Researcher: The target is a lactococcin 972 family bacteriocin from Agathobacter rectalis.

Target sequence: MMGLKGKLGTALLSASMLGMLIGTPVQAASSVSGKINSSTCSGSVSYAYAPGGACNGIQAKTIFGNGGTLKVKATVYYKVNGKSYTNQASDSSRGGGVSAIARNKDFGNVYGGTGWHYIKSGAYTWENNTKIGTTW

Starting binder: DVVSGDAPALLRRLKDIARRSYRREGLSEADLQRDLAMLEAASKNRGVLFPFKVDGEPRLYRFEAQ

Co-folded model of the target and the binder:
């Protein structure tokens, strides 16, 4: 659990799936949700796929329908010839959602990724992280 | 639920899946060749779990060491 870092009212699950619990039916390691002034916000991370099926990146999204300053950063973890590398992509929006896709390089084999999610709406700030794959 | 396989055999299988997907969608040969090159490079990373999507369903795959 990322404890006090922007995950208010949530609980942690085991390491095979990063997530949070708040008396709700579903939580996933690759997504996180919260509330800003009683309205739901969320962050998510997922694999991006080429048309042939191979994973060629990590997509991260930050969502808050009421809007504000929304930011996102995706980090892709990939391997080339046994050595690990990362790449990042970020974006921001004043609308209700924003996403970014971080692409592997040098035909690297994607094995995981993270998302960083930020929302500022009026006086409120919400910040959280998501993970997918073996990036702990 | 991981699909593991000997590297030459699994690589051939995944390339065939990619070729069928590109043919079915009428997509460019240049883009196909780039995706096939990515799979070739991935096959050299033995023991690494990686996601691959077949018919809309992602699964984890691994090229076995030797």
């Amino acid at each position: 659990m990322m404890g006090l870092k922007g995950k208010l009212g949530t609980a942690l699950l085991s390491a095979s799936m990063l997530g949070m619990l708040i008396g709700t039916p579903v939580q996933a390691a690759s997504s996180v949700s919260g509330k800003i002034n009683s309205s739901t916000c969320s962050g998510s991370v997922s694999y991006a796929y080429a048309p042939g099926g191979a994973c060629n990146g990590i997509q991260a999204k930050t969502i808050f329908g009421n809007g504000g300053t929304l930011k996102v950063k995706a980090t892709v973890y990939y391997k080339v010839n046994g050595k690990s590398y990362t790449n990042q992509a970020s974006d921001s929006s004043r609308g209700g959602g924003v996403s970014a896709i971080a692409r592997n390089k040098d035909f690297g084999n994607v094995y995981g990724g993270t998302g960083w999610h930020y929302i500022k709406s009026g006086a409120y700030t919400w910040e959280n992280n998501t993970k997918i794959g073996t990036t702990w | 639920d991981v699909v593991s396989g000997d590297a030459p055999a699994l690589l051939r299988r995944l390339k065939d899946i990619a070729r069928r997907s590109y043919r079915r969608e009428g997509l460019s040969e240049a883009d196909l060749q780039r995706d096939l090159a990515m799979l070739e490079a991935a096959s050299k990373n033995r023991g690494v779990l990686f996601p691959f999507k077949v018919d809309g369903e992602p699964r984890l795959y691994r090229f076995e060491a030797q």

Modeller: All structures and binding changes here are computed predictions, not laboratory measurements.

Researcher: The first round is M38L/F50G. Binder Met38, in helix 2, rests against target Asn56 and Phe107, and Phe50, in strand 2, against target Asn109. Would you expect this to help engagement?

Modeller: No, it should hinder it greatly. No reliable binding arrangement emerges. Glycine removes a ring and may loosen the strand, but either swap could be responsible.

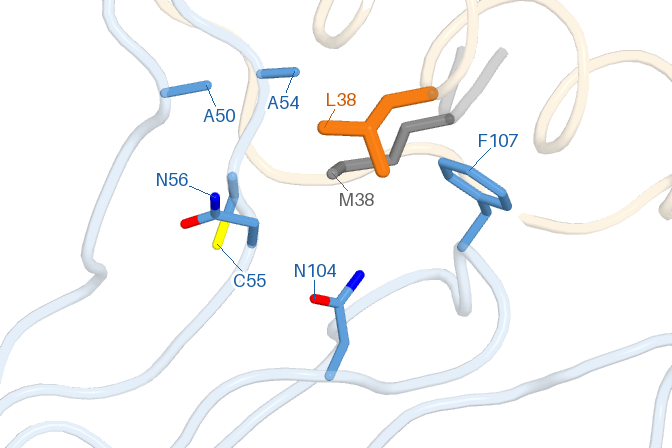
M38L near target Asn56 and Phe107, with old side chains gray, new ones orange and target residues blue. Dashes in these pictures mark polar contacts in a single prediction; the text goes by what most predictions agree on, which may be fewer bonds.

Researcher: Binder Ala42 and Phe50 touch target Asn109, and loop residue Val48 touches target Lys79. What happens to affinity with A42L/V48I/F50V?

Modeller: Predicted affinity falls. Leu42 still meets Asn109, but Ile48 and Val50 only graze the target. Poorer packing around Lys79 and Asn109 may explain it.

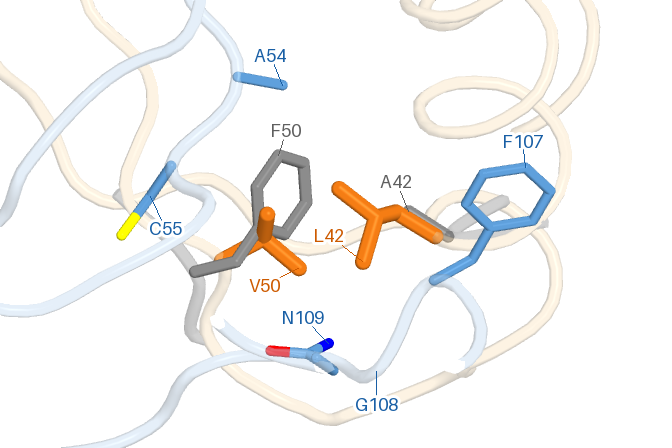
A42L/F50V near target Gly108 and Asn109, with the old binder overlaid on the new pose.

Researcher: In helix 1, binder Ile17 grazes target Gly52 and Ala18 sits against it. Asp35, in helix 2, brushes the same target loop. Is I17F/A18R/D35E a help, a hindrance or neither?

Modeller: A large predicted hindrance. The binder finds no convincing placement. Arginine may be too bulky where alanine fits, though the swaps aren't separated.

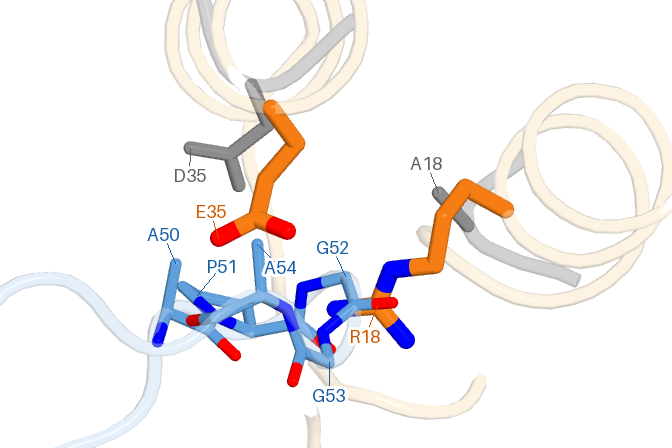
D35E/A18R overlaid on the earlier pose, near target Ala50 to Ala54.

Researcher: Next is D35E/P58R. Binder Asp35 only brushes that loop, and Pro58, in strand 3, skims target Tyr49. Does this weaken binding?

Modeller: No, it is predicted to strengthen it, and this becomes the baseline. Glu35 hydrogen-bonds to the backbone of target Gly52, Gly53 and Ala54, while Arg58 lies against Tyr49. Glutamate's extra carbon probably brings its carboxylate within reach of the loop, though the swaps share the credit.

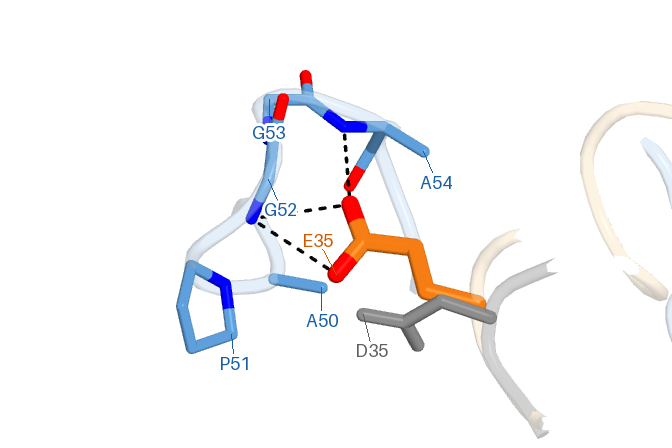
D35E beside target Gly52, Gly53 and Ala54.

Researcher: Binder Arg46, in the loop after helix 2, has no lasting target contact. What's the verdict on R46P?

Modeller: Favourable: predicted binding improves, so the swap joins the baseline. Pro46 makes no steady contact either, but neighbouring Asn45 gains a hydrogen bond to the backbone of target Asn81. Proline restricts backbone motion and may hold this loop in a useful shape.

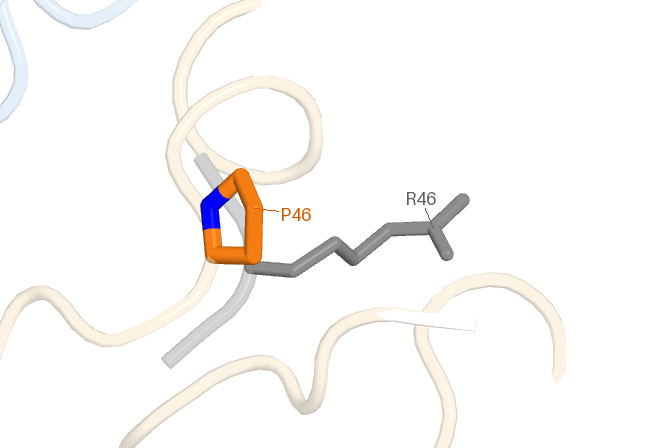
R46P, with no target residue near enough to draw.

Researcher: Binder Asn45 hydrogen-bonds to the backbone of target Lys79, Asn81 and Gly82. Should N45Q improve engagement?

Modeller: No, it should hinder it. Gln45 bonds to target Asn109 instead, leaving that backbone behind. The amide is the same, so side-chain length probably matters.

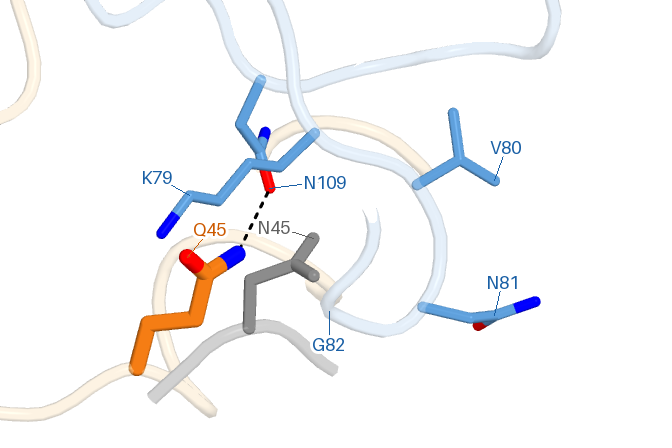
N45Q among target Lys79, Asn81, Gly82 and Asn109.

Researcher: Binder Ala42 touches target Asn109, while Lys44 and Leu49 skim target Asn81 and Tyr111, respectively. How does affinity respond to A42Q/K44Q/L49T?

Modeller: Predicted affinity rises, and all three swaps enter the baseline. Gln42 hydrogen-bonds to the backbone of target Cys55 and Gly108, and its own backbone bonds to Asn109. Gln44 and Thr49 remain peripheral, so an amide bridging two target segments is the likeliest contributor, though it isn't isolated.

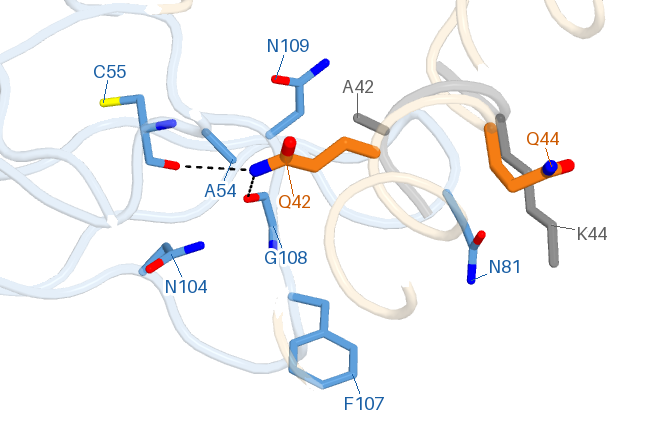
A42Q/K44Q near target Cys55, Asn81, Gly108 and Asn109.

Researcher: Binder Glu35 bonds to the target backbone from Gly52 to Ala54. Does E35L help, hinder or do neither?

Modeller: It is predicted to hinder severely. No dependable complex appears. Leucine's side chain cannot accept hydrogen bonds, which suggests this loop needs a polar partner.

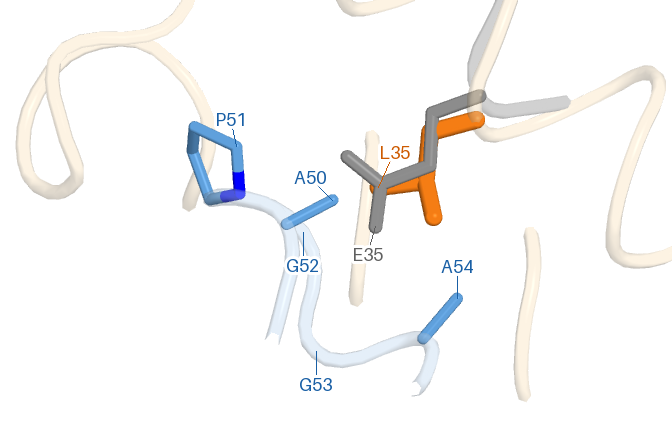
E35L overlaid on the earlier pose, beside target Gly52 to Ala54.

Researcher: Binder Leu39 touches target Ala54, the binder's Pro51 meets target Tyr47 and Cys55, and Arg58 meets Tyr47. Does L39Y/P51I/R58M weaken binding?

Modeller: Yes, sharply in the prediction. Tyr39 bonds to the backbone of target Gly52 and Ala54, Ile51 adds target Tyr49, and Met58 keeps Tyr47. However, binder Gln42 loses its bond to Cys55, and Glu35 its packing against Ala54. The bulky tyrosine may disturb its neighbours.

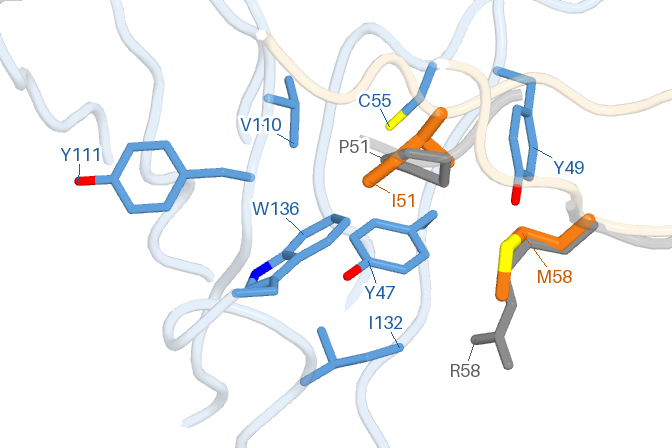
P51I/R58M near target Tyr47, Tyr49 and Cys55.

Researcher: Binder Tyr22 rests on target Pro51 and Gly52, and Ala37 on target Phe107. Asn45 touches target Lys79 and Asn109 and bonds to Asn81 and Gly82. Your verdict on Y22F/A37R/N45A?

Modeller: Unfavourable, with much weaker predicted binding. Phe22 keeps its contacts, but Arg37 only skims Phe107 and Ala45 loses the hydrogen bonds. Losing that amide is a plausible cause.

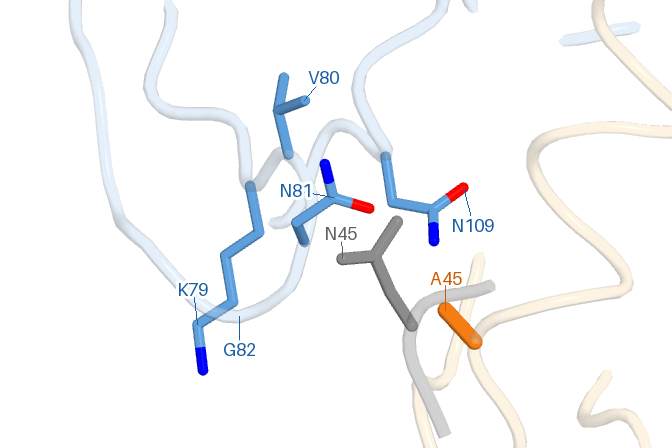
N45A near target Lys79, Asn81, Gly82 and Asn109.

Researcher: Binder Ile17 and Ala18 face target Gly52, and Leu39 touches target Ala54. Would I17S/A18K/L39F aid engagement?

Modeller: No, it should hinder it badly. The binder has no trustworthy placement. A long, positive residue at 18 again accompanies a large loss, suggesting little room there, though other swaps come along both times.

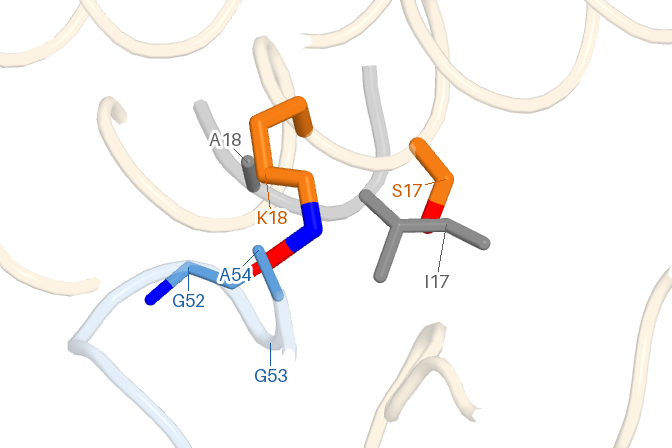
A18K/I17S near target Gly52 to Ala54.

Researcher: Binder Phe52, in strand 2, covers target Gly53 and Ala54. What does F52L do to affinity?

Modeller: Predicted affinity falls steeply. Leu52 keeps only Ala54, and binder Gln42 and Asn45 each lose a hydrogen bond. A flat ring probably suits the exposed glycine backbone and helps seat the wider interface.

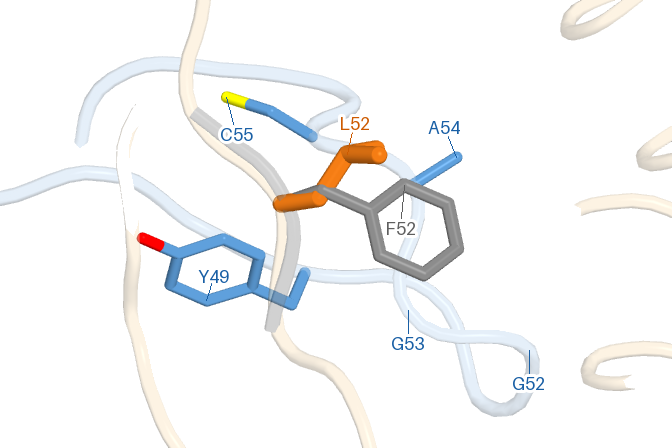
F52L beside target Gly53 and Ala54.

Researcher: Now N45A alone, removing the binder amide that bonds to target Asn81 and Gly82. Help, hindrance or neither?

Modeller: A large predicted hindrance. Ala45 just brushes target Asn109, and binder Val48 loses target Lys79 and Tyr111. This swap alone could account for the loss with Y22F/A37R/N45A. Since glutamine also does worse, both asparagine's amide and its length seem important.

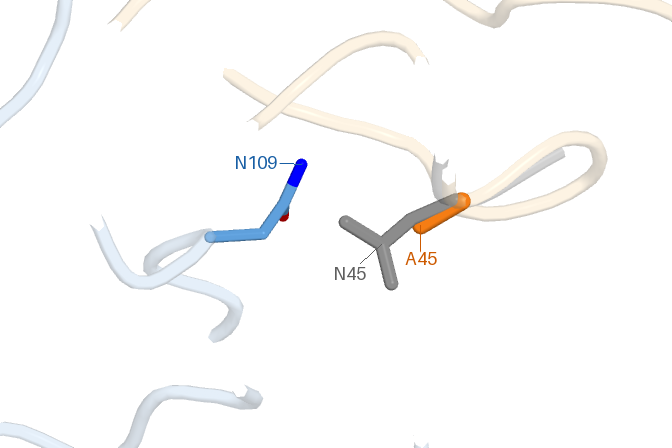
N45A near target Asn109, with the old binder overlaid on the new pose.

Researcher: Binder Glu25, in helix 1, has no steady contact. Glu35 grips the target's Gly52 loop, and Gln42 bridges target Cys55 and Gly108. Does E25R/E35D/Q42M weaken binding?

Modeller: Yes, according to the prediction. Arg25 grazes target Pro51, and the shorter Asp35 bonds only to Gly52. Met42 touches target Ala54 and Asn109 but loses the bridge. The missing hydrogen bonds are the likely cost.

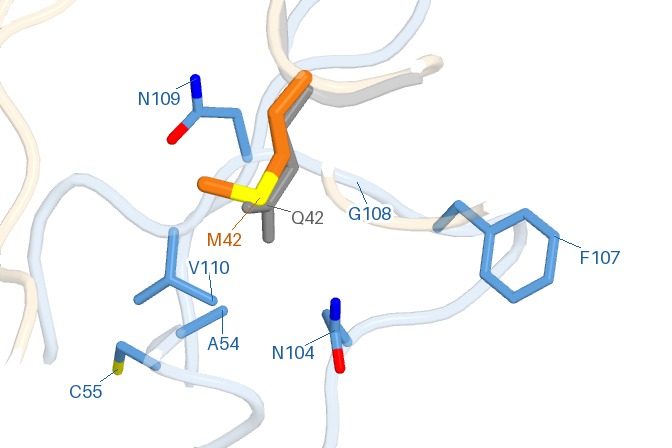
Q42M near target Ala54, Cys55, Gly108 and Asn109.

Researcher: Binder Arg34 and Ala37 lie against target Phe107, and Phe50 against target Asn109. What's the verdict on R34Q/A37K/F50Y?

Modeller: Unfavourable, with a large predicted loss. All three new residues keep those partners, although binder Asn45 and Val48 lose their packing against target Lys79. The contacts don't reveal which swap is responsible.

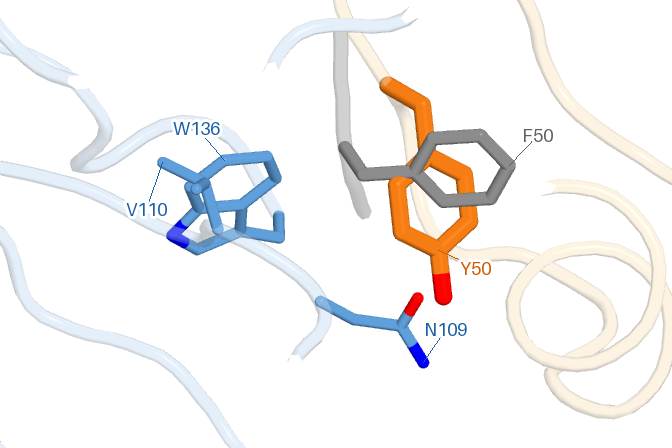
F50Y near target Asn109, Val110 and Trp136.

Researcher: Binder Glu35 and Gln42 both bond to target backbone, around Gly53 and at Cys55 and Gly108. Would you expect E35Q/Q42K to help?

Modeller: No, it should hinder engagement greatly. No credible complex forms. Gln35 lacks the charge that strengthens bonds to backbone NH groups, and lysine's side chain cannot accept hydrogen bonds as glutamine's can. Either might be responsible.

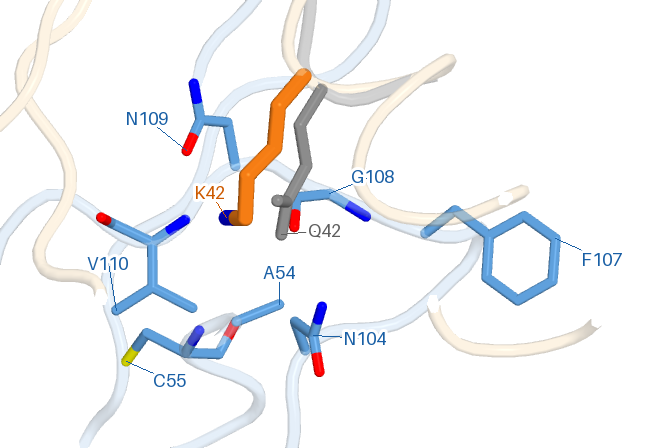
Q42K overlaid on the earlier pose, near target Cys55, Gly108 and Asn109.

Researcher: Binder Ala41 touches target Phe107, the binder's Pro51 meets target Tyr47 and Cys55, and Arg58 meets Tyr47. What happens to affinity with A41G/P51V/R58E?

Modeller: Predicted affinity holds about steady, so the baseline stays. Gly41 largely lets go of Phe107, while Val51 adds target Tyr49 and Glu58 hydrogen-bonds to it. Gains and losses may cancel.

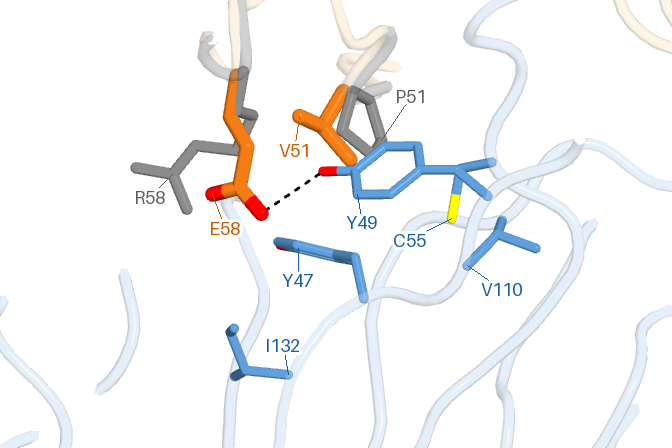
P51V/R58E near target Tyr47, Tyr49 and Cys55.

Researcher: Which design is best overall?

Modeller: The one carrying D35E/A42Q/K44Q/R46P/L49T/P58R. It is predicted to bind far better than the start, with a confidently modelled interface.

Final binder: DVVSGDAPALLRRLKDIARRSYRREGLSEADLQRELAMLEAQSQNPGVTFPFKVDGERRLYRFEAQ

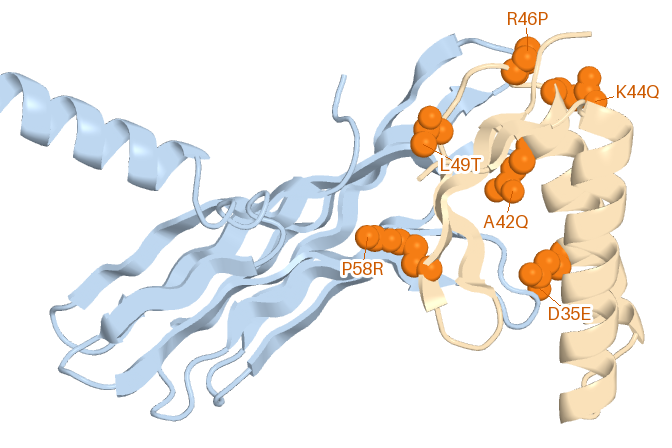
The final complex, with the target pale blue, the binder pale orange and changed side chains as orange spheres.

Researcher: What does this target want from a binder?

Modeller: The predictions favour polar side chains of the right length to reach exposed target backbone: Glu35 for Gly52 to Ala54, Gln42 for Cys55 and Gly108, and Asn45 for Asn81 and Gly82. They also favour an aromatic ring at binder position 52, covering target Gly53 and Ala54, and proline at 46, probably to steady the loop.

Around these, binder Tyr22 covers target Pro51, helix 2 lies along target Phe107, and Phe50 meets target Asn109. Binder positions 51 and 58, facing the target's tyrosines, appear to allow some variation.

The predictions argue most directly against leucine at binder positions 35 or 52, and alanine or glutamine at 45. Evidence from combined swaps also cautions against long, positive residues at 18 or 37, aromatics at 39, and replacing Gln42 or Phe50.